User: What chemical problem does a binder face on the pyruvate/ketoisovalerate oxidoreductase catalytic domain-containing protein from Desulfarculaceae?

Model: The site is an exposed strand edge beside a helix. A binder must satisfy backbone hydrogen-bonding groups while accommodating a mixture of greasy and charged side chains. All structures and outcomes here are computed, not measured.

User: The target sequence is: MSRLEWQAVVAGVGGQGVLFVSRALSTAVEPKAGSILISEVHGMAQRGGAVVSHLKAGPFSGPLVSPGQADLLLALDPGEAVRNLSYLVEGGWLVVNAPDLDFLSPKARKALASFGARVLTVPAVQLAGQAGARKGANVVLLGAAAAGGALPVSMAELEAAICDGQPRARAEANRKLLALGAEAAAQV

The starting minibinder, of 63 residues, is: MYDYIVRVYYVNKKTGKKELMKELKSDDPDEIWEFAEAAAYEYGSDDDERELLIERVFKAPKQ

Co-folded model of the target and the binder:
């Protein structure tokens, strides 16, 4: 009866597709976990406010991931990566939409290193723009996370979670975006 | 019979108290996601004292 136990935080701002990412991840991990709890916190400020989704796959309770318990912090916005770093478990993954870690202070970079954090930076907006789908940066980042080994599911499982039931053109566009992310992750 | 539940709360940032605004129970996951998206759109406001929490439960373990 052992099943996947996995916790993730997906952080961004309005319009970046945080919900899409949360849905894709929950759909992909559900067959392995048996139970999923997703909670989203929206800032009540103007357009562009923070959106943070907490995903708990397995026999967890409570709406939010506890500090230090997230196996993955997937950040669509580098500012939201900073605000949510404290959720990351020791040795956990940070996958962030940024070309590098320059958005982090030296103190924050030292903290990540001391945590043994595994880090993947991806210029996902730029890559999505090259595919003519600038709003697909969230899918590029997911593809990089899967190919980089940051997810408890294969690329094929993630692709099925995103593409099954979609119109052919949309599925093809999302497969292309996933592949761009995979290519970016392979550069190490 | 309900495999999926979504609950929408306003949460006071200082006290942590939750006020239930809306709830949907469904066996259709598309309905749950659509409800959550609509709630995020409808309940957004300028309010420094509260946050919007959307809590979703999918396929609770049963043995």
């Amino acid at each position: 009866m052992s099943r996947l136990e996995w916790q993730a935080v997906v952080a961004g701002v309005g319009g970046q597709g945080v919900l899409f990412v949360s849905r894709a991840l929950s759909t992909a991990v559900e067959p392995k976990a048996g139970s999923i709890l997703i909670s989203e916190v929206h800032g009540m400020a103007q357009r562009g406010g923070a959106v943070v989704s907490h995903l708990k796959a397995g026999p967890f309770s409570g709406p939010l991931v506890s500090p230090g318990q997230a196996d993955l912090l997937l950040a669509l916005d580098p500012g939201e990566a900073v605000r949510n770093l404290s959720y990351l478990v020791e040795g956990g993954w940070l996958v962030v939409n940024a070309p590098d870690l320059d958005f982090l202070s030296p103190k924050a970079r030292k903290a990540l290193a001391s945590f043994g954090a595994r880090v993947l930076t991806v210029p996902a907006v730029q890559l999505a723009g090259q595919a003519g789908a600038r709003k697909g940066a969230n899918v590029v980042l997911l593809g990089a996370a899967a190919a980089g080994g940051a997810l408890p599911v294969s690329m094929a499982e993630l692709e099925a979670a995103i593409c099954d039931g979609q119109p052919r053109a949309r599925a093809e566009a999302n497969r292309k975006l996933l592949a761009l992310g995979a290519e970016a992750a392979a550069q190490v | 019979m309900y495999d999926y539940i979504v609950r929408v709360y306003y949460v006071n940032k200082k006290t942590g108290k939750k006020e239930l605004m809306k709830e949907l129970k469904s066996d259709d996951p598309d309905e749950i996601w659509e409800f959550a998206e609509a709630a995020a759109y409808e309940y957004g406001s300028d309010d420094d004292e509260r946050e919007l929490l959307i809590e979703r439960v999918f396929k609770a373990p049963k043995q």

How do they meet?

Model: The binder's third strand pairs with the target's edge from I36 to H42, while its helix lies against target L19, S22 and R23.

User: What happens with W33F and Q63N together?

Model: The pair is expected to reduce affinity. Binder W33 originally rests against target S22, R23 and I38, while Q63 has no lasting contact. The altered binder finds no reliable pose, so the contacts cannot show which change matters. The starting design remains the parent sequence.

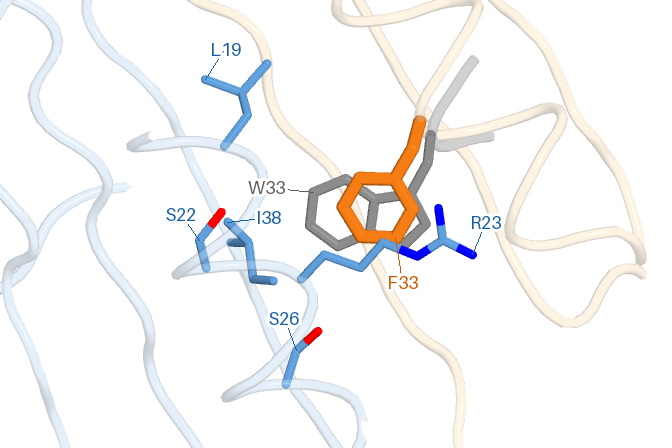
W33F near target L19, S22, R23, S26 and I38, with the old side chain gray, the new one orange and target residues blue. Each close-up shows one of several predicted models, with close polar atoms joined by dashes; the description keeps to bonds found in a majority of the models.

User: And Q63N alone?

Model: Predicted affinity is essentially unchanged. Neither amide at the binder's tail engages the target consistently, and although binder F58 gains contact with target I36, the change is not kept.

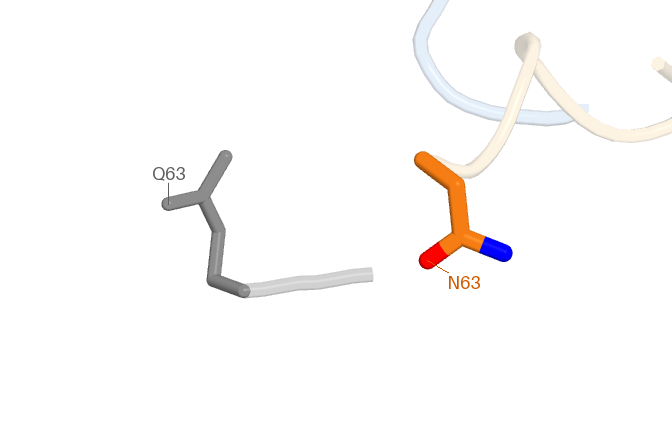
Q63N, with the old binder overlaid on the new pose and no target residue near enough to draw.

User: What about I54H?

Model: It is expected to reduce affinity. Binder I54 makes a backbone hydrogen bond with target E40 and leans on target H42; with histidine, no dependable pose emerges. Isoleucine favors strand geometry, so a polar ring may unsettle the pairing.

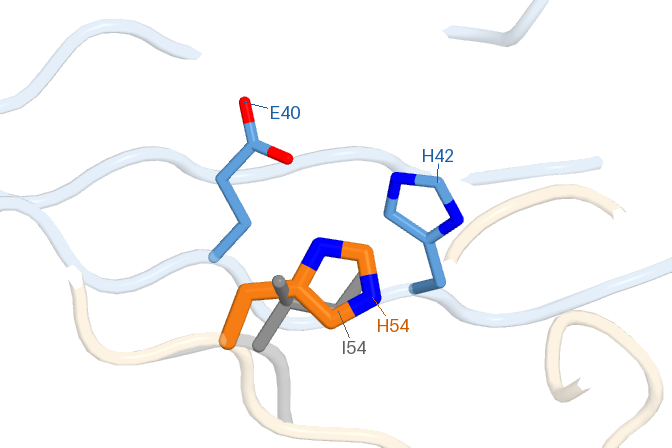
I54H beside target E40 and H42.

User: What do R56M and K59R do?

Model: They are expected to enhance affinity greatly, and this design becomes the parent sequence. In the binder's pairing strand, M56 keeps arginine's backbone bond and packing with target I38 but gives up the salt bridge to target E40. R59 settles against target S35, which lysine only grazed.

Binder W33 and F58 gain target S26 and I36 respectively, while binder D46 loses its backbone bond to target M44, and I54 its contact with target H42. Methionine may suit the greasy I38 better than a charged group does, but neither change is tested alone.

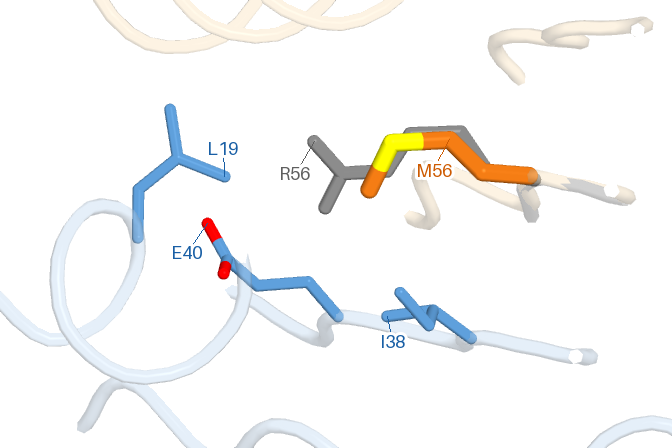
R56M among target L19, I38 and E40.

User: How about R59H with A60L?

Model: Affinity is expected to stay about level. Binder H59 keeps the contact with target S35, adds G34 and hydrogen-bonds to E30, while loop position 60 stays unengaged. The added contacts bring no evident benefit, so the parent sequence stands.

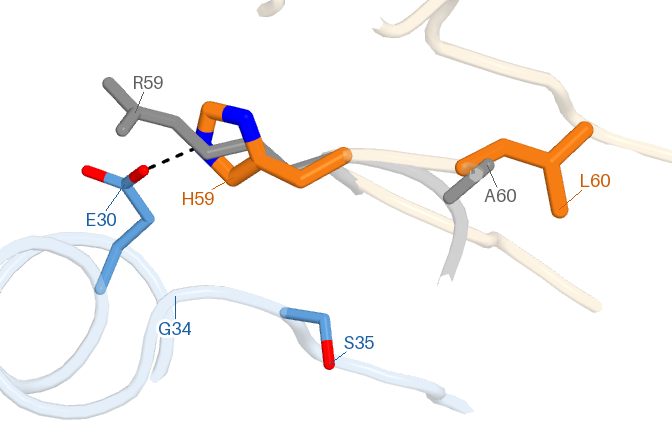
R59H and A60L near target E30, G34 and S35.

User: And G44H with F58H?

Model: This design is expected to reduce affinity. Binder loop position 44 merely shifts from brushing target Q46 to brushing M44. Binder H58 keeps the backbone bond to target I36, but trades packing on I36 and I38 for contact and a hydrogen bond with E30. Binder W33 also loses target S26. Giving up nonpolar cover may be costly, though losing a flexible glycine could matter too.

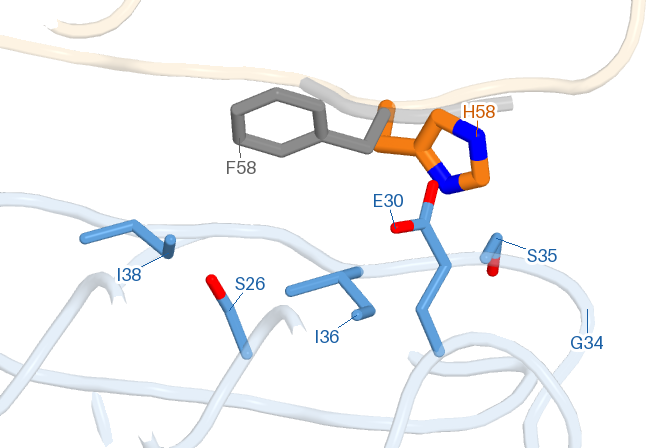
F58H among target S26, E30, I36 and I38.

User: What does A60P do?

Model: No appreciable shift in affinity is predicted. Proline brings the binder's previously unengaged loop position against target G34 and S35, while binder F58 slips off target I38. The change is not carried forward.

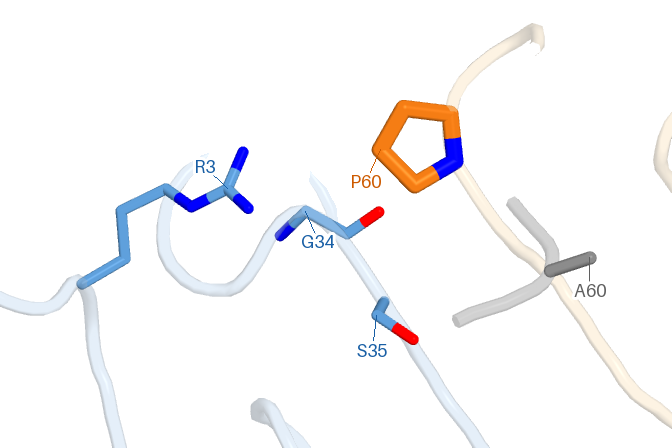
A60P near target R3, G34 and S35, with the old binder overlaid on the new pose.

User: What about E37H and F58L?

Model: Together they are expected to reduce affinity. On the binder's helix, H37 touches target L19 as glutamate did. L58 retains its backbone bond and packing with target I36 but misses I38. Binder Y10 gains target M44, and W33 loses target S26. Leucine may fill the space less well than an aromatic ring, but the two changes cannot be separated.

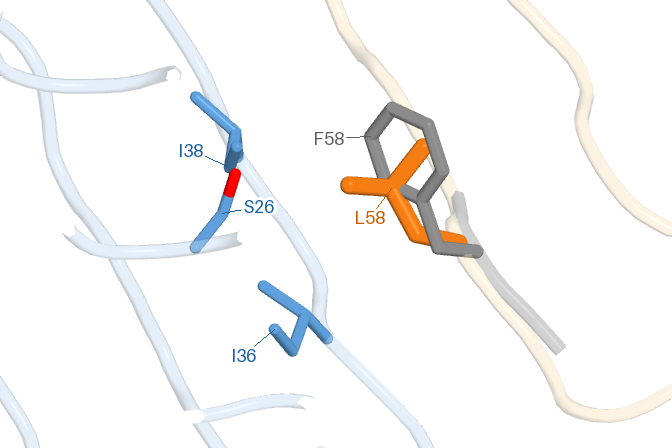
F58L beside target S26, I36 and I38.

User: And P61E?

Model: It is expected to leave affinity much the same. Neither residue in this binder loop holds on to the target, so the new charge probably just faces water.

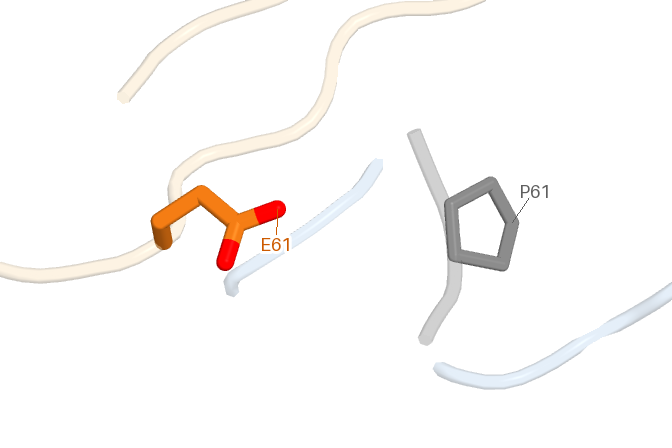
P61E, with the old binder overlaid on the new pose and no target residue within drawing range.

User: How does A36S with A60Q fare?

Model: The combination is expected to reduce affinity. Binder A36 grazes target L19, and serine loses that touch. The loss in predicted affinity comes even though binder Q60, at a previously unengaged position, hydrogen-bonds to the backbone of target E30, A33 and G34, and binder E55 reaches target P63. Serine, more polar and less helix-favoring than alanine, is a plausible but unproven cause.

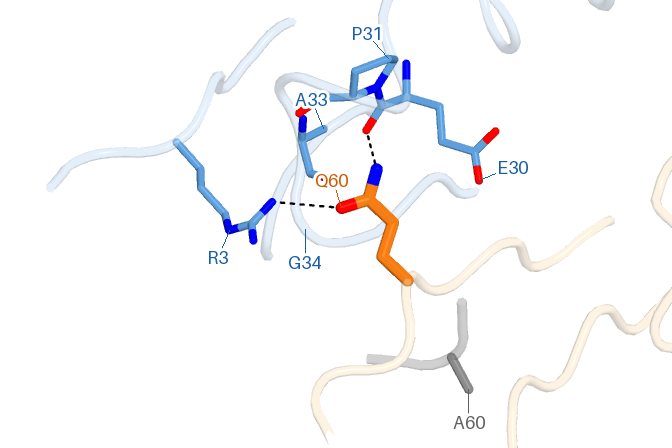
A60Q near target E30, A33 and G34, with the old binder overlaid on the new pose.

User: What about E51A?

Model: This change is expected to enhance affinity, and it joins R56M and K59R in the parent sequence. In the binder's pairing strand, glutamate lies against target V41, whereas alanine contacts M44. Both neighbors are nonpolar, so the benefit may come from removing a charge that is costly to shield from water.

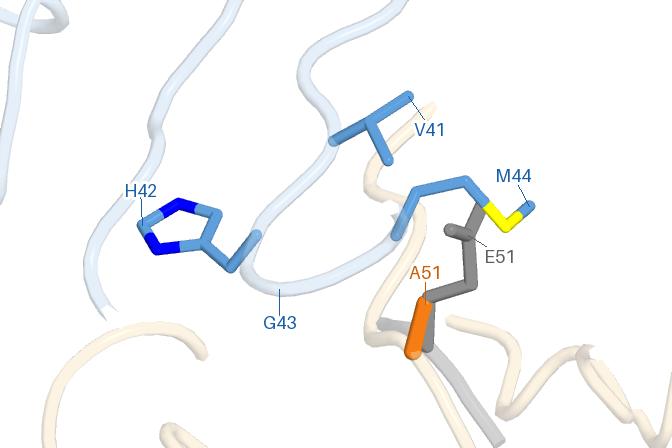
E51A beside target V41, H42, G43 and M44.

User: And W33F with A60P?

Model: Predicted affinity hardly moves, so neither is kept. Binder F33 retains target L19, R23 and I38 but loses S22 and S26. Target L19 gains binder M56 and loses binder E37. Proline, lacking an amide hydrogen, forfeits the backbone bond that A60 now makes with target G34, but rests on G34 and S35.

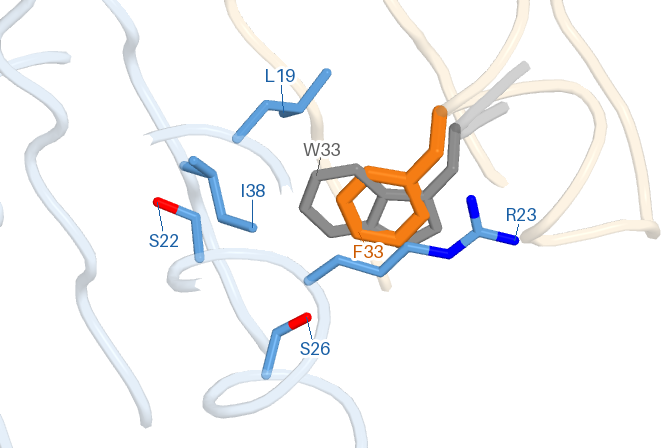
W33F among target L19, S22, R23, S26 and I38.

User: What comes of A40I and A51T?

Model: Affinity is expected to hold steady. On the binder's helix, I40 presses on target H42, which alanine only skimmed, while T51 loosens the contact with target M44 and lightly brushes V41 through M44. Binder D47 gains target M44, L52 loses packing on target H42, and K13 loses a hydrogen bond to target G43. These shifts may cancel, and the parent sequence stays.

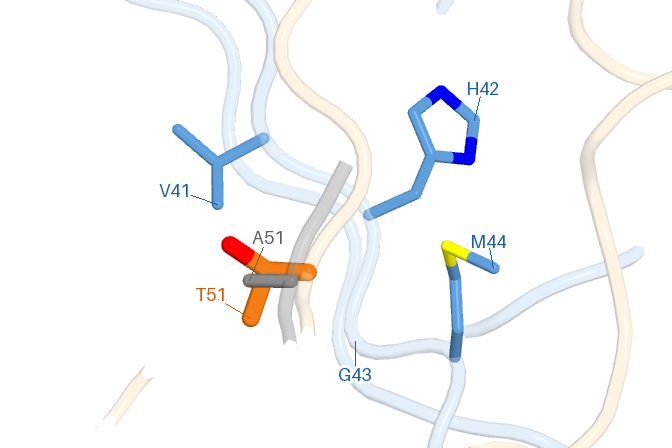
A51T beside target V41, H42, G43 and M44.

User: What does W33F do by itself?

Model: It is expected to be about neutral for affinity. The smaller ring again keeps target L19, R23 and I38 while releasing S22 and S26, and binder M56 reaches target L19. Either aromatic seems adequate in this parent sequence, which retains tryptophan; the contacts do not explain the earlier result with Q63N.

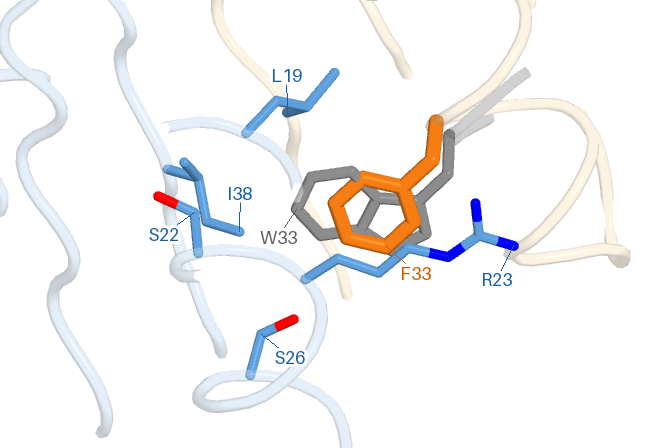
W33F alone, near target L19, S22, R23, S26 and I38.

User: How about F58L with R59I?

Model: They are expected to reduce affinity sharply. Binder L58 keeps its backbone bond to target I36, but its packing moves from I38 to I36. Binder I59 lies against target S35, which arginine only brushes in this parent sequence, and binder A51 loses target M44. Such modest shifts do not explain so large a drop, though every design replacing F58 has fared worse.

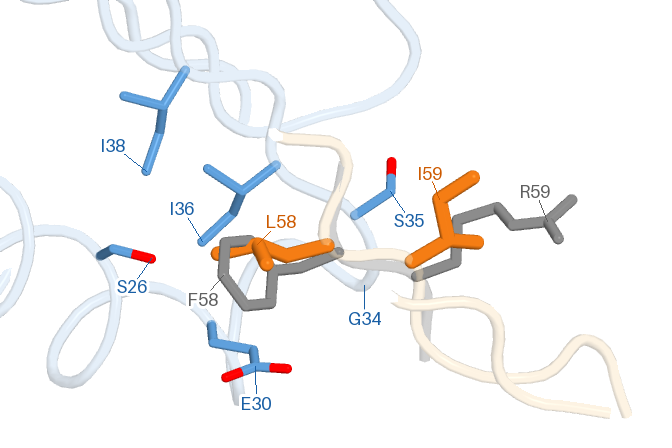
F58L and R59I near target S35, I36 and I38.

User: And A40V with V57A?

Model: The pair is expected to enhance affinity and is carried forward. Binder V40 packs against target H42, which alanine scarcely reached, while strand residue A57 gives up valine's packing on target L37 and only grazes I36 and L37. Binder K13 and A51 lose target M44, and L52 stops packing on target H42. Trimming position 57 may let the strands settle, or valine may fit neatly against H42. Isoleucine also reached H42 without a net gain, so that contact alone is no sure explanation.

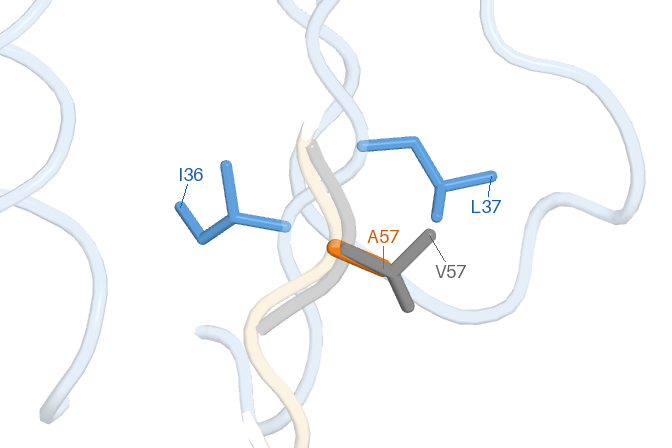
V57A beside target I36 and L37.

User: Which design is best overall?

Model: The one carrying A40V, E51A, R56M, V57A and K59R is expected to enhance affinity greatly over the start, and its interface is confidently modelled.

Its sequence is: MYDYIVRVYYVNKKTGKKELMKELKSDDPDEIWEFAEAAVYEYGSDDDERALLIEMAFRAPKQ

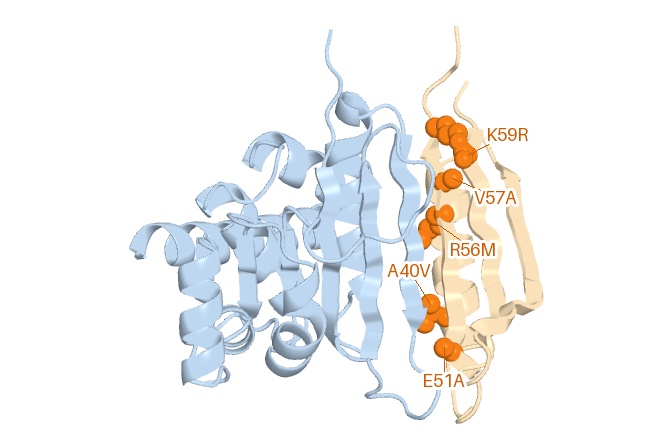
The final complex, with the target pale blue, the binder pale orange and side chains that differ from the start as orange spheres.

User: So what does this target want from a binder?

Model: The predictions favor a paired strand, with binder L52, I54, M56 and F58 bonding to the backbone of target H42, E40, I38 and I36. Binder D46 and A60 extend that pairing to target M44 and G34. Favored side chains are nonpolar at 54 and 56, phenylalanine at 58, and small and uncharged at 51, though the evidence for 56 and 58 comes from paired changes.

On the binder's helix, the models favor an aromatic at 33 over target L19, R23 and I38, with A36 and E37 against target L19 and V40 against target H42. Binder D30 forms a salt bridge with target R23, and Y4 hydrogen-bonds to target E30, but neither is varied here.

The predictions argue against histidine at binder position 54, glutamate at 51 and, less certainly, replacing F58 or putting serine at 36. Extra contacts from positions 59 and 60 bring no evident predicted gain.